# Editing a nanobody against a MarR family regulator

Our target was a DNA-binding MarR family transcriptional regulator from Pseudomonadota, possibly just one domain of it: MTSTSTFPTVLRELLRTHQAFLAYAATHVHTLDLTLPQYDIIITLGDTPGMTFKKLGEKTLITKGTLTGVISRLEDKGLVQRVASETDGRSQIVRLTATGEALYERTFPEHLVFINRIFNDYSPEDVENLESALLRLHETVTTLRSNGSGKLADETDE

Our starting binder was this nanobody, numbered sequentially along its chain: QVQLQESGGGLVQAGGSLRLSCAASGTIFRIYFHGWYRQAPGKERELVAGIFRSGKINYADSVKGRFTISRDNAKNTVYLQMNSLKPEDTAVYYCAVANRVGRSFFDFYLYWGQGTQVTVSS

Here is the predicted structure of the unmutated complex.
Amino acid sequence: MTSTSTFPTVLRELLRTHQAFLAYAATHVHTLDLTLPQYDIIITLGDTPGMTFKKLGEKTLITKGTLTGVISRLEDKGLVQRVASETDGRSQIVRLTATGEALYERTFPEHLVFINRIFNDYSPEDVENLESALLRLHETVTTLRSNGSGKLADETDE
Amino acid sequence: QVQLQESGGGLVQAGGSLRLSCAASGTIFRIYFHGWYRQAPGKERELVAGIFRSGKINYADSVKGRFTISRDNAKNTVYLQMNSLKPEDTAVYYCAVANRVGRSFFDFYLYWGQGTQVTVSS
């Protein structure tokens, strides 16, 4: 009779996979003379009119420090700019400059190929199974969190 | 789920022309990059031409002036007109779509077609 728990193993592999993905993505981004948080902001803003700091923070997947610092570094590089929001004097609109937009347009198609290499040996079925498992886990965790702290996040933030 | 329907590949003599098409259908979200990549034997997949949601176009240097990408927004279809074909253009051509799904404004999923062979004989 086996009493081994797989709980720690699943969570460990989730965390290890996340860290490995970030490290892999960073190798391409480094060749662009950017950090991964900087490029994450660039692809998030690319082909948009810009967005508030709050919305930008909600949409990036890699932001984990002060978003203001990353934006300031991108401003210093001439890749983003800030404009005060006319509807809320305490928020700012962040958008790509023309130079930032050109960098996005030049590099994004190559970045897609670089990332796609992760899945070169996966069948479409393999990808679907992995995605389904991750979605189910994500739903379970978010449901348990909501039960402990009330309703979170709207689905209409477009 | 996005489905990609590719057509137009084949065998052609050097100096000839082909027109590829790729129609995207399925889950209703904004297509934000749609284009063509190619892969020759033993080489990495490389961009050929793509069009962003804004209408801006990116061409590989090796095809500028010879290839033209165009888009039919009503059909979610892009076309690649390939003129003055050279043996060096021989490759499998893959349609690719970056599409947004889910809650986040910038979440994207990359979808690939099965590829279509283009062979340019000398």

The site was a largely helical surface, where the target's nonpolar F108, P109, L112 and V113 lay near its acidic D47 and E105. The nanobody met it with all three CDR loops and part of its framework. All structures and binding effects here were computed, and none has been tested experimentally.

At each step, a script edited the best design so far, which we will call the reference.

## Step 1: R53→G and N58→D

Were the binder to take on R53→G and N58→D in CDR2, the predicted result would be a large loss of binding. R53 had only grazed the target's D47, while N58 had hydrogen-bonded to the backbone of its E105. The variant could not be docked with confidence. An aspartate beside an acidic target residue may have been unwelcome, but the edits were not separated. We kept the starting design.

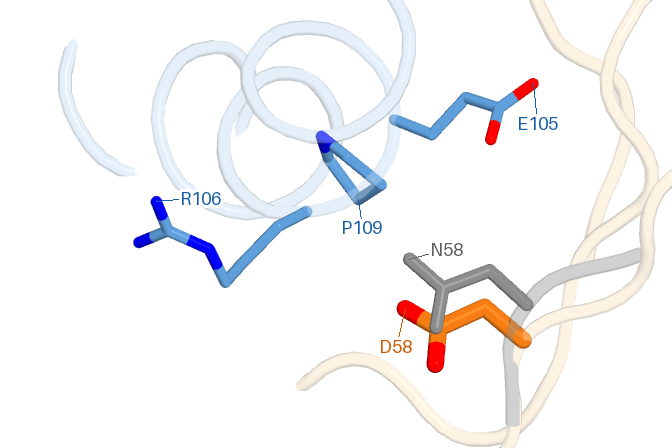
N58→D near the target's E105, R106 and P109, with the old side chain gray, the new one orange and target residues blue. In every panel, a dashed line is a polar contact in that particular model; only those that persist from model to model count as bonds in the text.

## Step 2: Y32→N, F33→W, A98→I and F105→Y

The modeled complex suggested that Y32→N, F33→W, A98→I and F105→Y tightened binding. In CDR3, F105 had lacked a steady contact, whereas Y105 nestled against the target's F21, L36, I43 and H111 and hydrogen-bonded to H111. A tyrosine suits such a spot, offering both a nonpolar ring and a polar tip. I98 reached the target's F108, P109 and L112, where alanine had only brushed L112.

In CDR1, N32 gained a hydrogen bond to the target's Y104, and W33 stayed on P109. The pose shifted, and framework E44 lost its salt bridge to the target's R117. These edits shared the credit, and the variant became the reference.

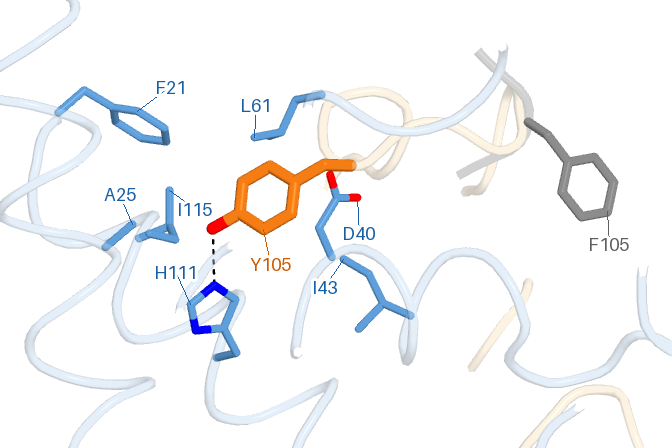
F105→Y among the target's F21, I43 and H111, with the old binder laid onto the new pose.

## Step 3: W33→L, R103→T, Y105→N and F106→V

The binder was changed by W33→L, R103→T, Y105→N and F106→V, and severe impairment of binding was predicted. L33 still touched the target's P109, but T103 lost arginine's hydrogen bonds to the target backbone at T44 and G46. N105 turned to the target's D40 and K59, and V106 no longer reached its F21 and L61. New polar contacts apparently could not replace the lost aromatic packing. The reference stayed.

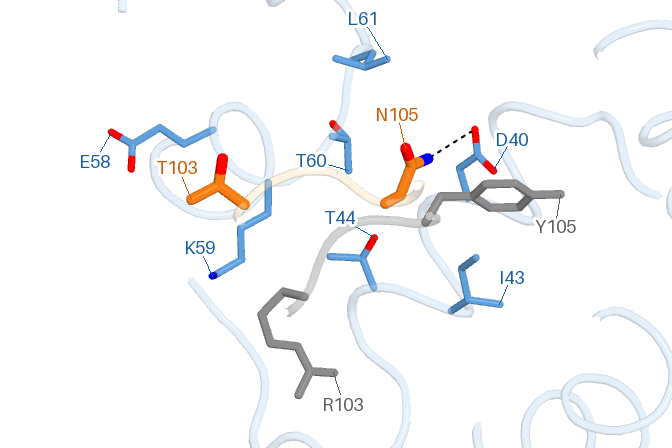
Y105→N and R103→T near the target's D40, T44 and K59.

## Step 4: N32→G, F52→Y, N58→Q and Y105→D

Following N32→G, F52→Y, N58→Q and Y105→D, the complex was predicted to be far less stable. G32 lost the hydrogen bond to the target's Y104, and D105 left the patch around F21 for T44 and K59, plausibly because a carboxylate is costly to bury. In the shifted pose, Y52 touched the target's D47, Y104 and E105, and Q58 bonded to the E105 backbone. We discarded the set.

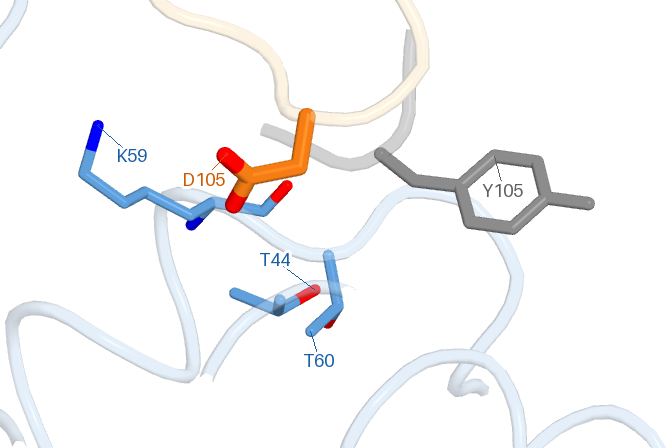
Y105→D beside the target's T44, K59 and T60, with the old binder laid onto the new pose.

## Step 5: F52→S, N58→L, I98→V and R100→K

With F52→S, N58→L, I98→V and R100→K, the expected result was a steep loss of binding. F52 had rested on the target's E105 and P109, and the small serine made no lasting contact. V98 kept the target's F108 and L112 but lost P109, while binder positions 58 and 100 remained marginal. Reduced packing seemed the likely cause, and the reference stood.

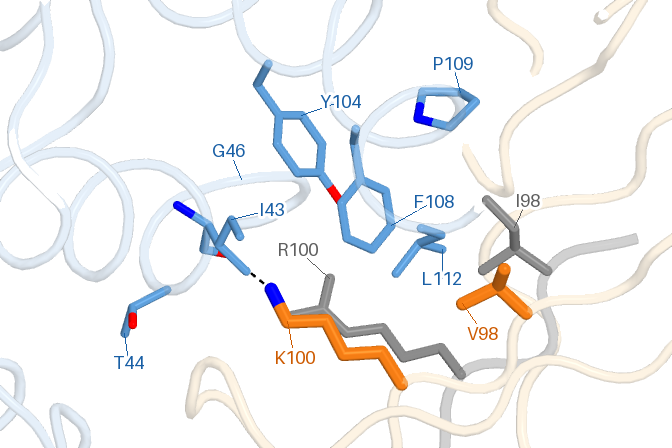
I98→V and R100→K near the target's G46, F108, P109 and L112.

## Step 6: I98→L and F106→L

The model suggested that I98→L and F106→L loosened binding. Both CDR3 positions stayed hydrophobic, yet L98 lost the target's P109, and L106 kept its F21 but lost L61. The binder's N32 also let go of the target's Y104. Shape, then, appeared to matter as well as hydrophobicity. Neither edit was kept.

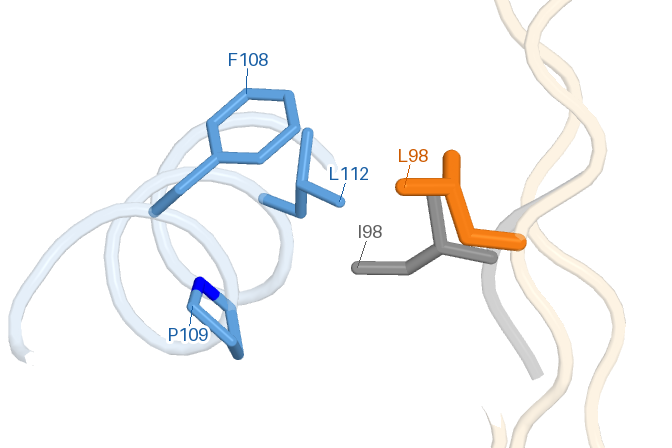
I98→L beside the target's F108, P109 and L112.

## Step 7: F52→Y, Y105→D, F108→H and L110→Y

The binder received F52→Y, Y105→D, F108→H and L110→Y, and its predicted binding fell sharply. D105 again abandoned the nonpolar patch. The binder's F108 had lain against the target's own F108 and L112, but histidine merely skimmed I43. Y110 held the target's L112 without V113 or N116, Y52 lost P109, and the pose moved. With so much of CDR3's packing gone, no single edit could be blamed. The reference remained.

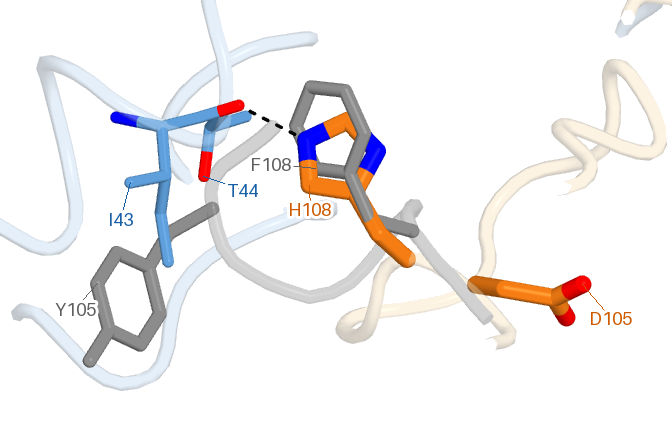
Y105→D and F108→H near the target's I43 and T44, with the old binder laid onto the new pose.

## Step 8: K56→S, I57→T, N58→L and V101→L

After K56→S, I57→T, N58→L and V101→L, the modeled complex was about equally stable. S56 replaced lysine's salt bridge to the target's E105 with a hydrogen bond, so that charge pair seemed dispensable. L58 only grazed the target's R106, and binder positions 57 and 101 had no steady contact before or after. We stayed with the reference.

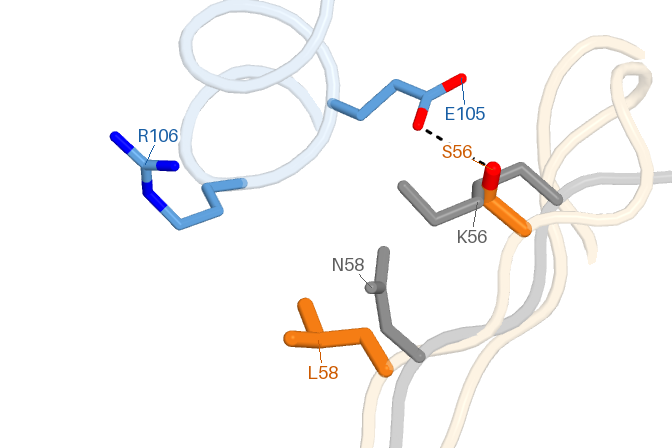
K56→S and N58→L near the target's E105 and R106.

## Step 9: R103→D and S104→G

Were the binder to adopt R103→D and S104→G in CDR3, the predicted result would be improved binding. R103 had bonded to the target backbone at T44 and G46, but had also lain against K59, another positive charge. D103 formed a salt bridge with that lysine instead. G104 gave up serine's hydrogen bond to the K59 backbone, and the binder's Y105 gained contact with the target's I62.

Matching the charge was an attractive explanation, although glycine's flexibility may also have helped. This design became the reference.

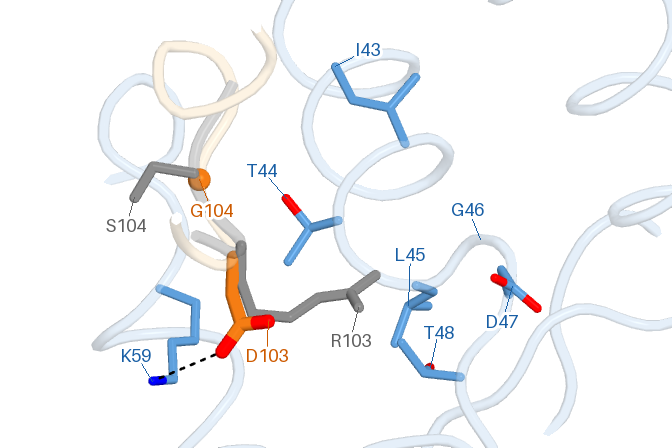
R103→D and S104→G near the target's T44, G46 and K59.

## Step 10: K56→R, R100→H, F106→L and F108→V

The modeled complex indicated that K56→R, R100→H, F106→L and F108→V weakened binding. In the new reference, R100 hydrogen-bonded to the target backbone at T44 and G46, and histidine did not. L106 again lost the target's L61, and the binder's Y105 slipped off F21. V108 kept its partners, and R56 made a salt bridge to the target's E105, apparently too little to compensate. We dropped these edits.

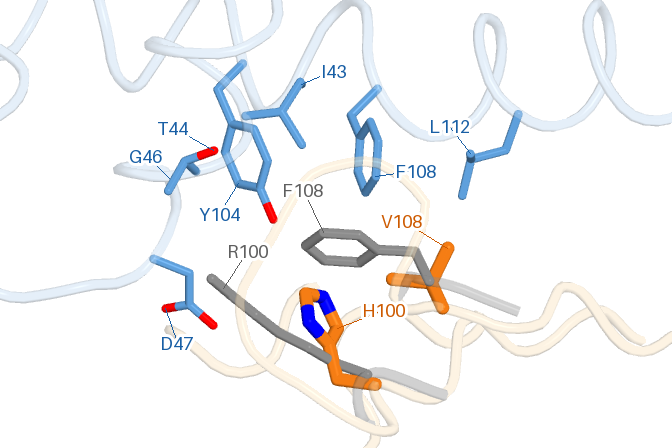
R100→H and F108→V near the target's T44, G46, F108 and L112.

## Step 11: R53→S and S54→N

The binder was changed by R53→S and S54→N, with essentially no net effect on predicted binding. Glancing contacts became hydrogen bonds, from S53 to the target's D47 and from N54 to its E105. Such bonds may earn little when the same groups could bond to water. The reference was unchanged.

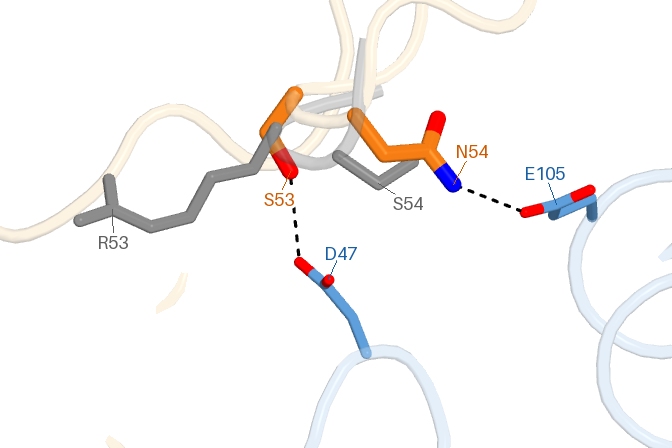
R53→S and S54→N beside the target's D47 and E105.

## Step 12: R100→K, Y105→L, F106→L and F108→Y

Following R100→K, Y105→L, F106→L and F108→Y, the computed complex was much less stable. L105 touched the target's D40 and I43 but lost F21, I62 and the hydrogen bond to H111. L106 also lost F21, and K100 made only fleeting contacts, while Y108 retained its partners. Two leucines seemed unable to fill the space of two rings, and we kept the reference.

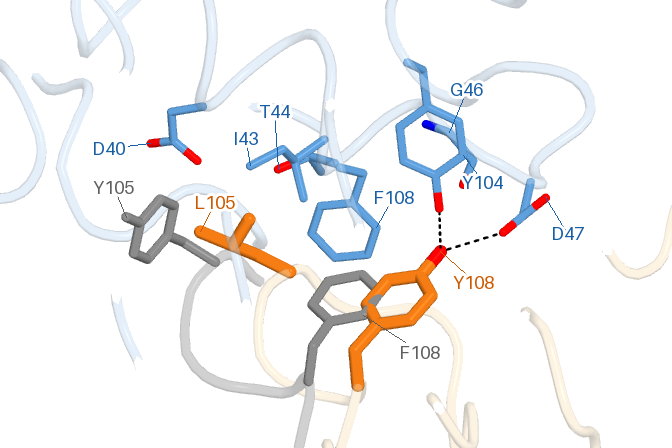
Y105→L and F108→Y near the target's D40, I43 and F108.

## Step 13: R30→P, N58→G, F106→V and L110→A

If the binder carried R30→P, N58→G, F106→V and L110→A, a large loss of binding would be expected. None of the new residues held a steady contact. Gone were R30's salt bridge to the target's D47, F106's packing against F21 and L61, and L110's against L112, V113 and N116. Shortening side chains had probably stripped too much from the interface. The set was rejected.

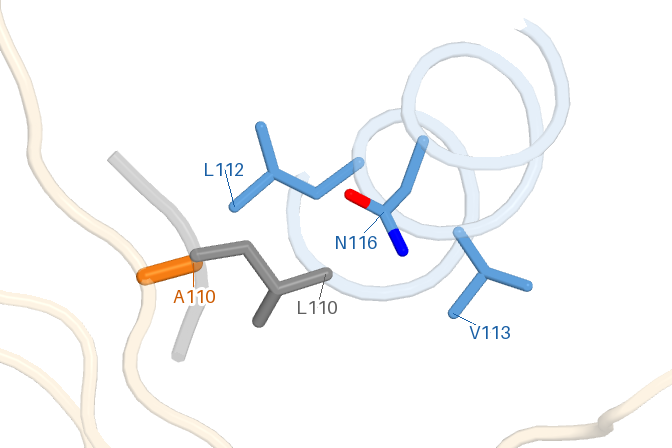
L110→A near the target's L112, V113 and N116.

## Step 14: S54→G, N58→P, Y105→Q and F106→Y

The model suggested that S54→G, N58→P, Y105→Q and F106→Y greatly loosened binding. Q105 hydrogen-bonded to the target's D40 and to its backbone at K59 and L61, while Y106 took over the bond to H111. Yet position 105 no longer covered the target's F21 or H111, so polar bonds again seemed a poor trade for its ring. The CDR2 edits removed little contact, though proline may have strained that loop. The reference held.

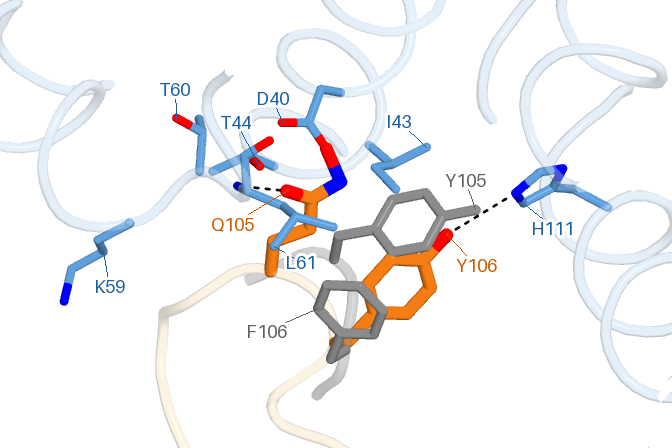
Y105→Q and F106→Y near the target's D40, K59, L61 and H111.

## Step 15: N32→R, S54→F, I98→F and F108→Y

The binder took on N32→R, S54→F, I98→F and F108→Y, and impaired binding was predicted. R32 exchanged the hydrogen bond to the target's Y104 for a salt bridge to D47 and nearby backbone bonds. F54 also leaned on D47, F98 kept isoleucine's partners, and Y108 lost the target's L112. These mixed changes did not clearly explain the decline. Nothing was carried forward.

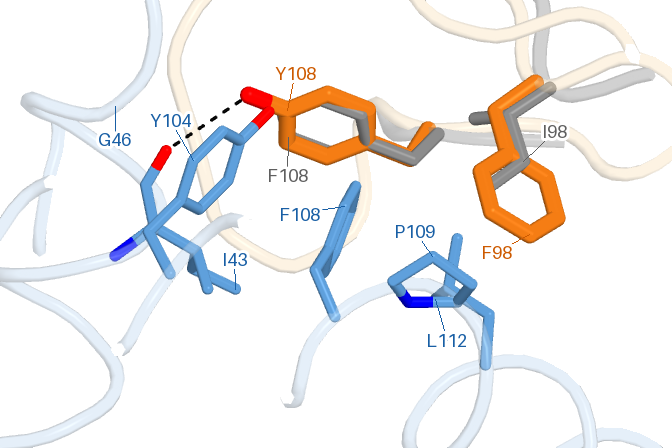
F108→Y and I98→F near the target's F108, P109 and L112.

## Step 16: I98→V and R100→K

After I98→V and R100→K, the complex was predicted to be about as stable as before. V98 touched only the target's L112, K100 kept a backbone bond to G46, and the binder's R53 gained a salt bridge to D47. We retained the reference.

Both edits had appeared in step 5, along with N58→L, which was tolerated in step 8. That left F52→S as the main suspect there, although the backgrounds differed.

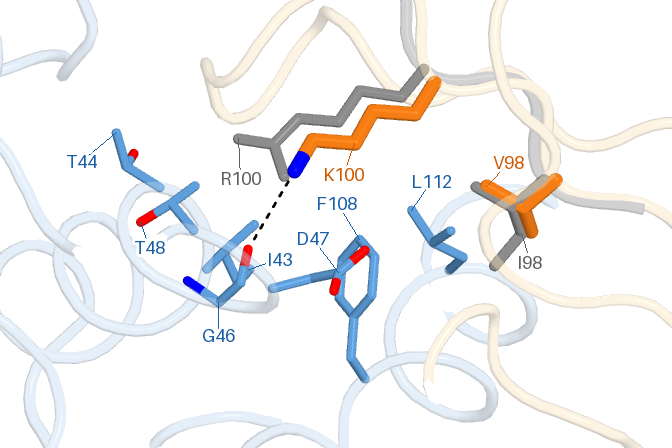
R100→K and I98→V near the target's T44, G46, F108 and L112.

## Step 17: R30→E, R100→V, F106→M and F108→Y

Were the binder given R30→E, R100→V, F106→M and F108→Y, predicted binding would drop steeply. E30 lost the salt bridge to the target's D47, which it would likely repel, and valine at 100 had no side-chain donor for the target backbone. M106 lost the target's L61, and Y108 lost L112. We set the variant aside.

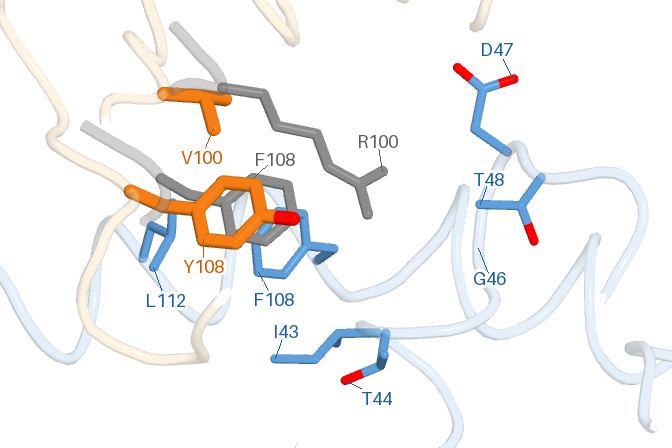
F108→Y and R100→V near the target's T44, G46, F108 and L112.

## Step 18: I28→L, H34→M, N99→D and Y109→S

The modeled complex suggested that I28→L and H34→M in CDR1, with N99→D and Y109→S in CDR3, tightened binding. None of these positions steadily touched the target before or after, so contacts did not explain the gain. An effect on loop shape was one possibility. This variant became the reference.

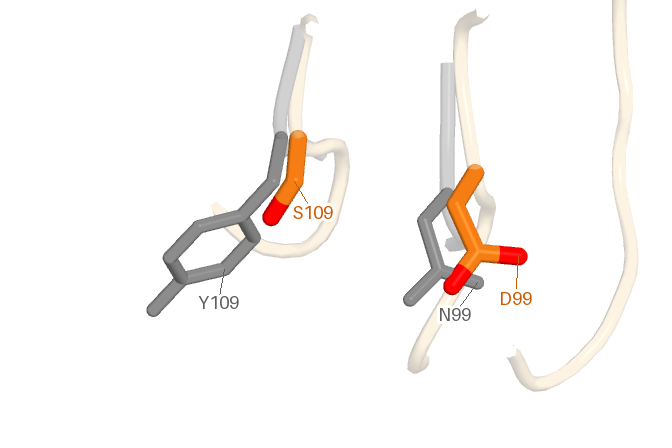
Y109→S and N99→D, with no target residue close enough to be drawn.

## What this target wants from a binder

The best design combined the edits of steps 2, 9 and 18. It had a confidently modeled interface and was predicted to bind far better than the start: QVQLQESGGGLVQAGGSLRLSCAASGTLFRINWMGWYRQAPGKERELVAGIFRSGKINYADSVKGRFTISRDNAKNTVYLQMNSLKPEDTAVYYCAVIDRVGDGYFDFSLYWGQGTQVTVSS

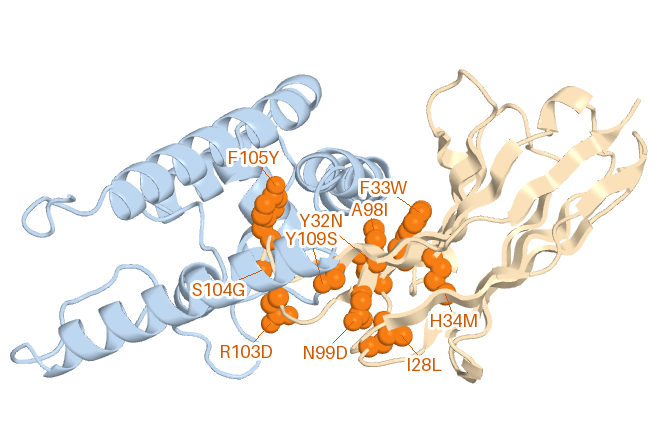
The whole final complex, with the target pale blue, the binder pale orange and side chains that differ from the start as orange spheres.

The predictions favored an interface built on CDR3 packing. They preferred tyrosine at binder position 105, covering the target's F21, I43 and I62 and bonding to H111, with phenylalanine at 106 against F21, L61 and I62. The binder's F108, L110 and a β-branched residue at 98 covered the surface around the target's L112, while W33 and F52 rested on its P109.

Around that core, the favored polar residues were D103 facing the target's K59, R30 facing D47, N32 bonding to D47 and Y104, and arginine or perhaps lysine at 100 reaching the backbone near G46. Binder positions 53, 54 and 56 to 58 tolerated some changes without a predicted gain.

The predictions argued against shrinking the binder's rings at 52, 105 and 106, trading their packing for hydrogen bonds, or placing acids beside the target's D47 and E105. Because edits always came in groups, these preferences remained inferences about individual positions.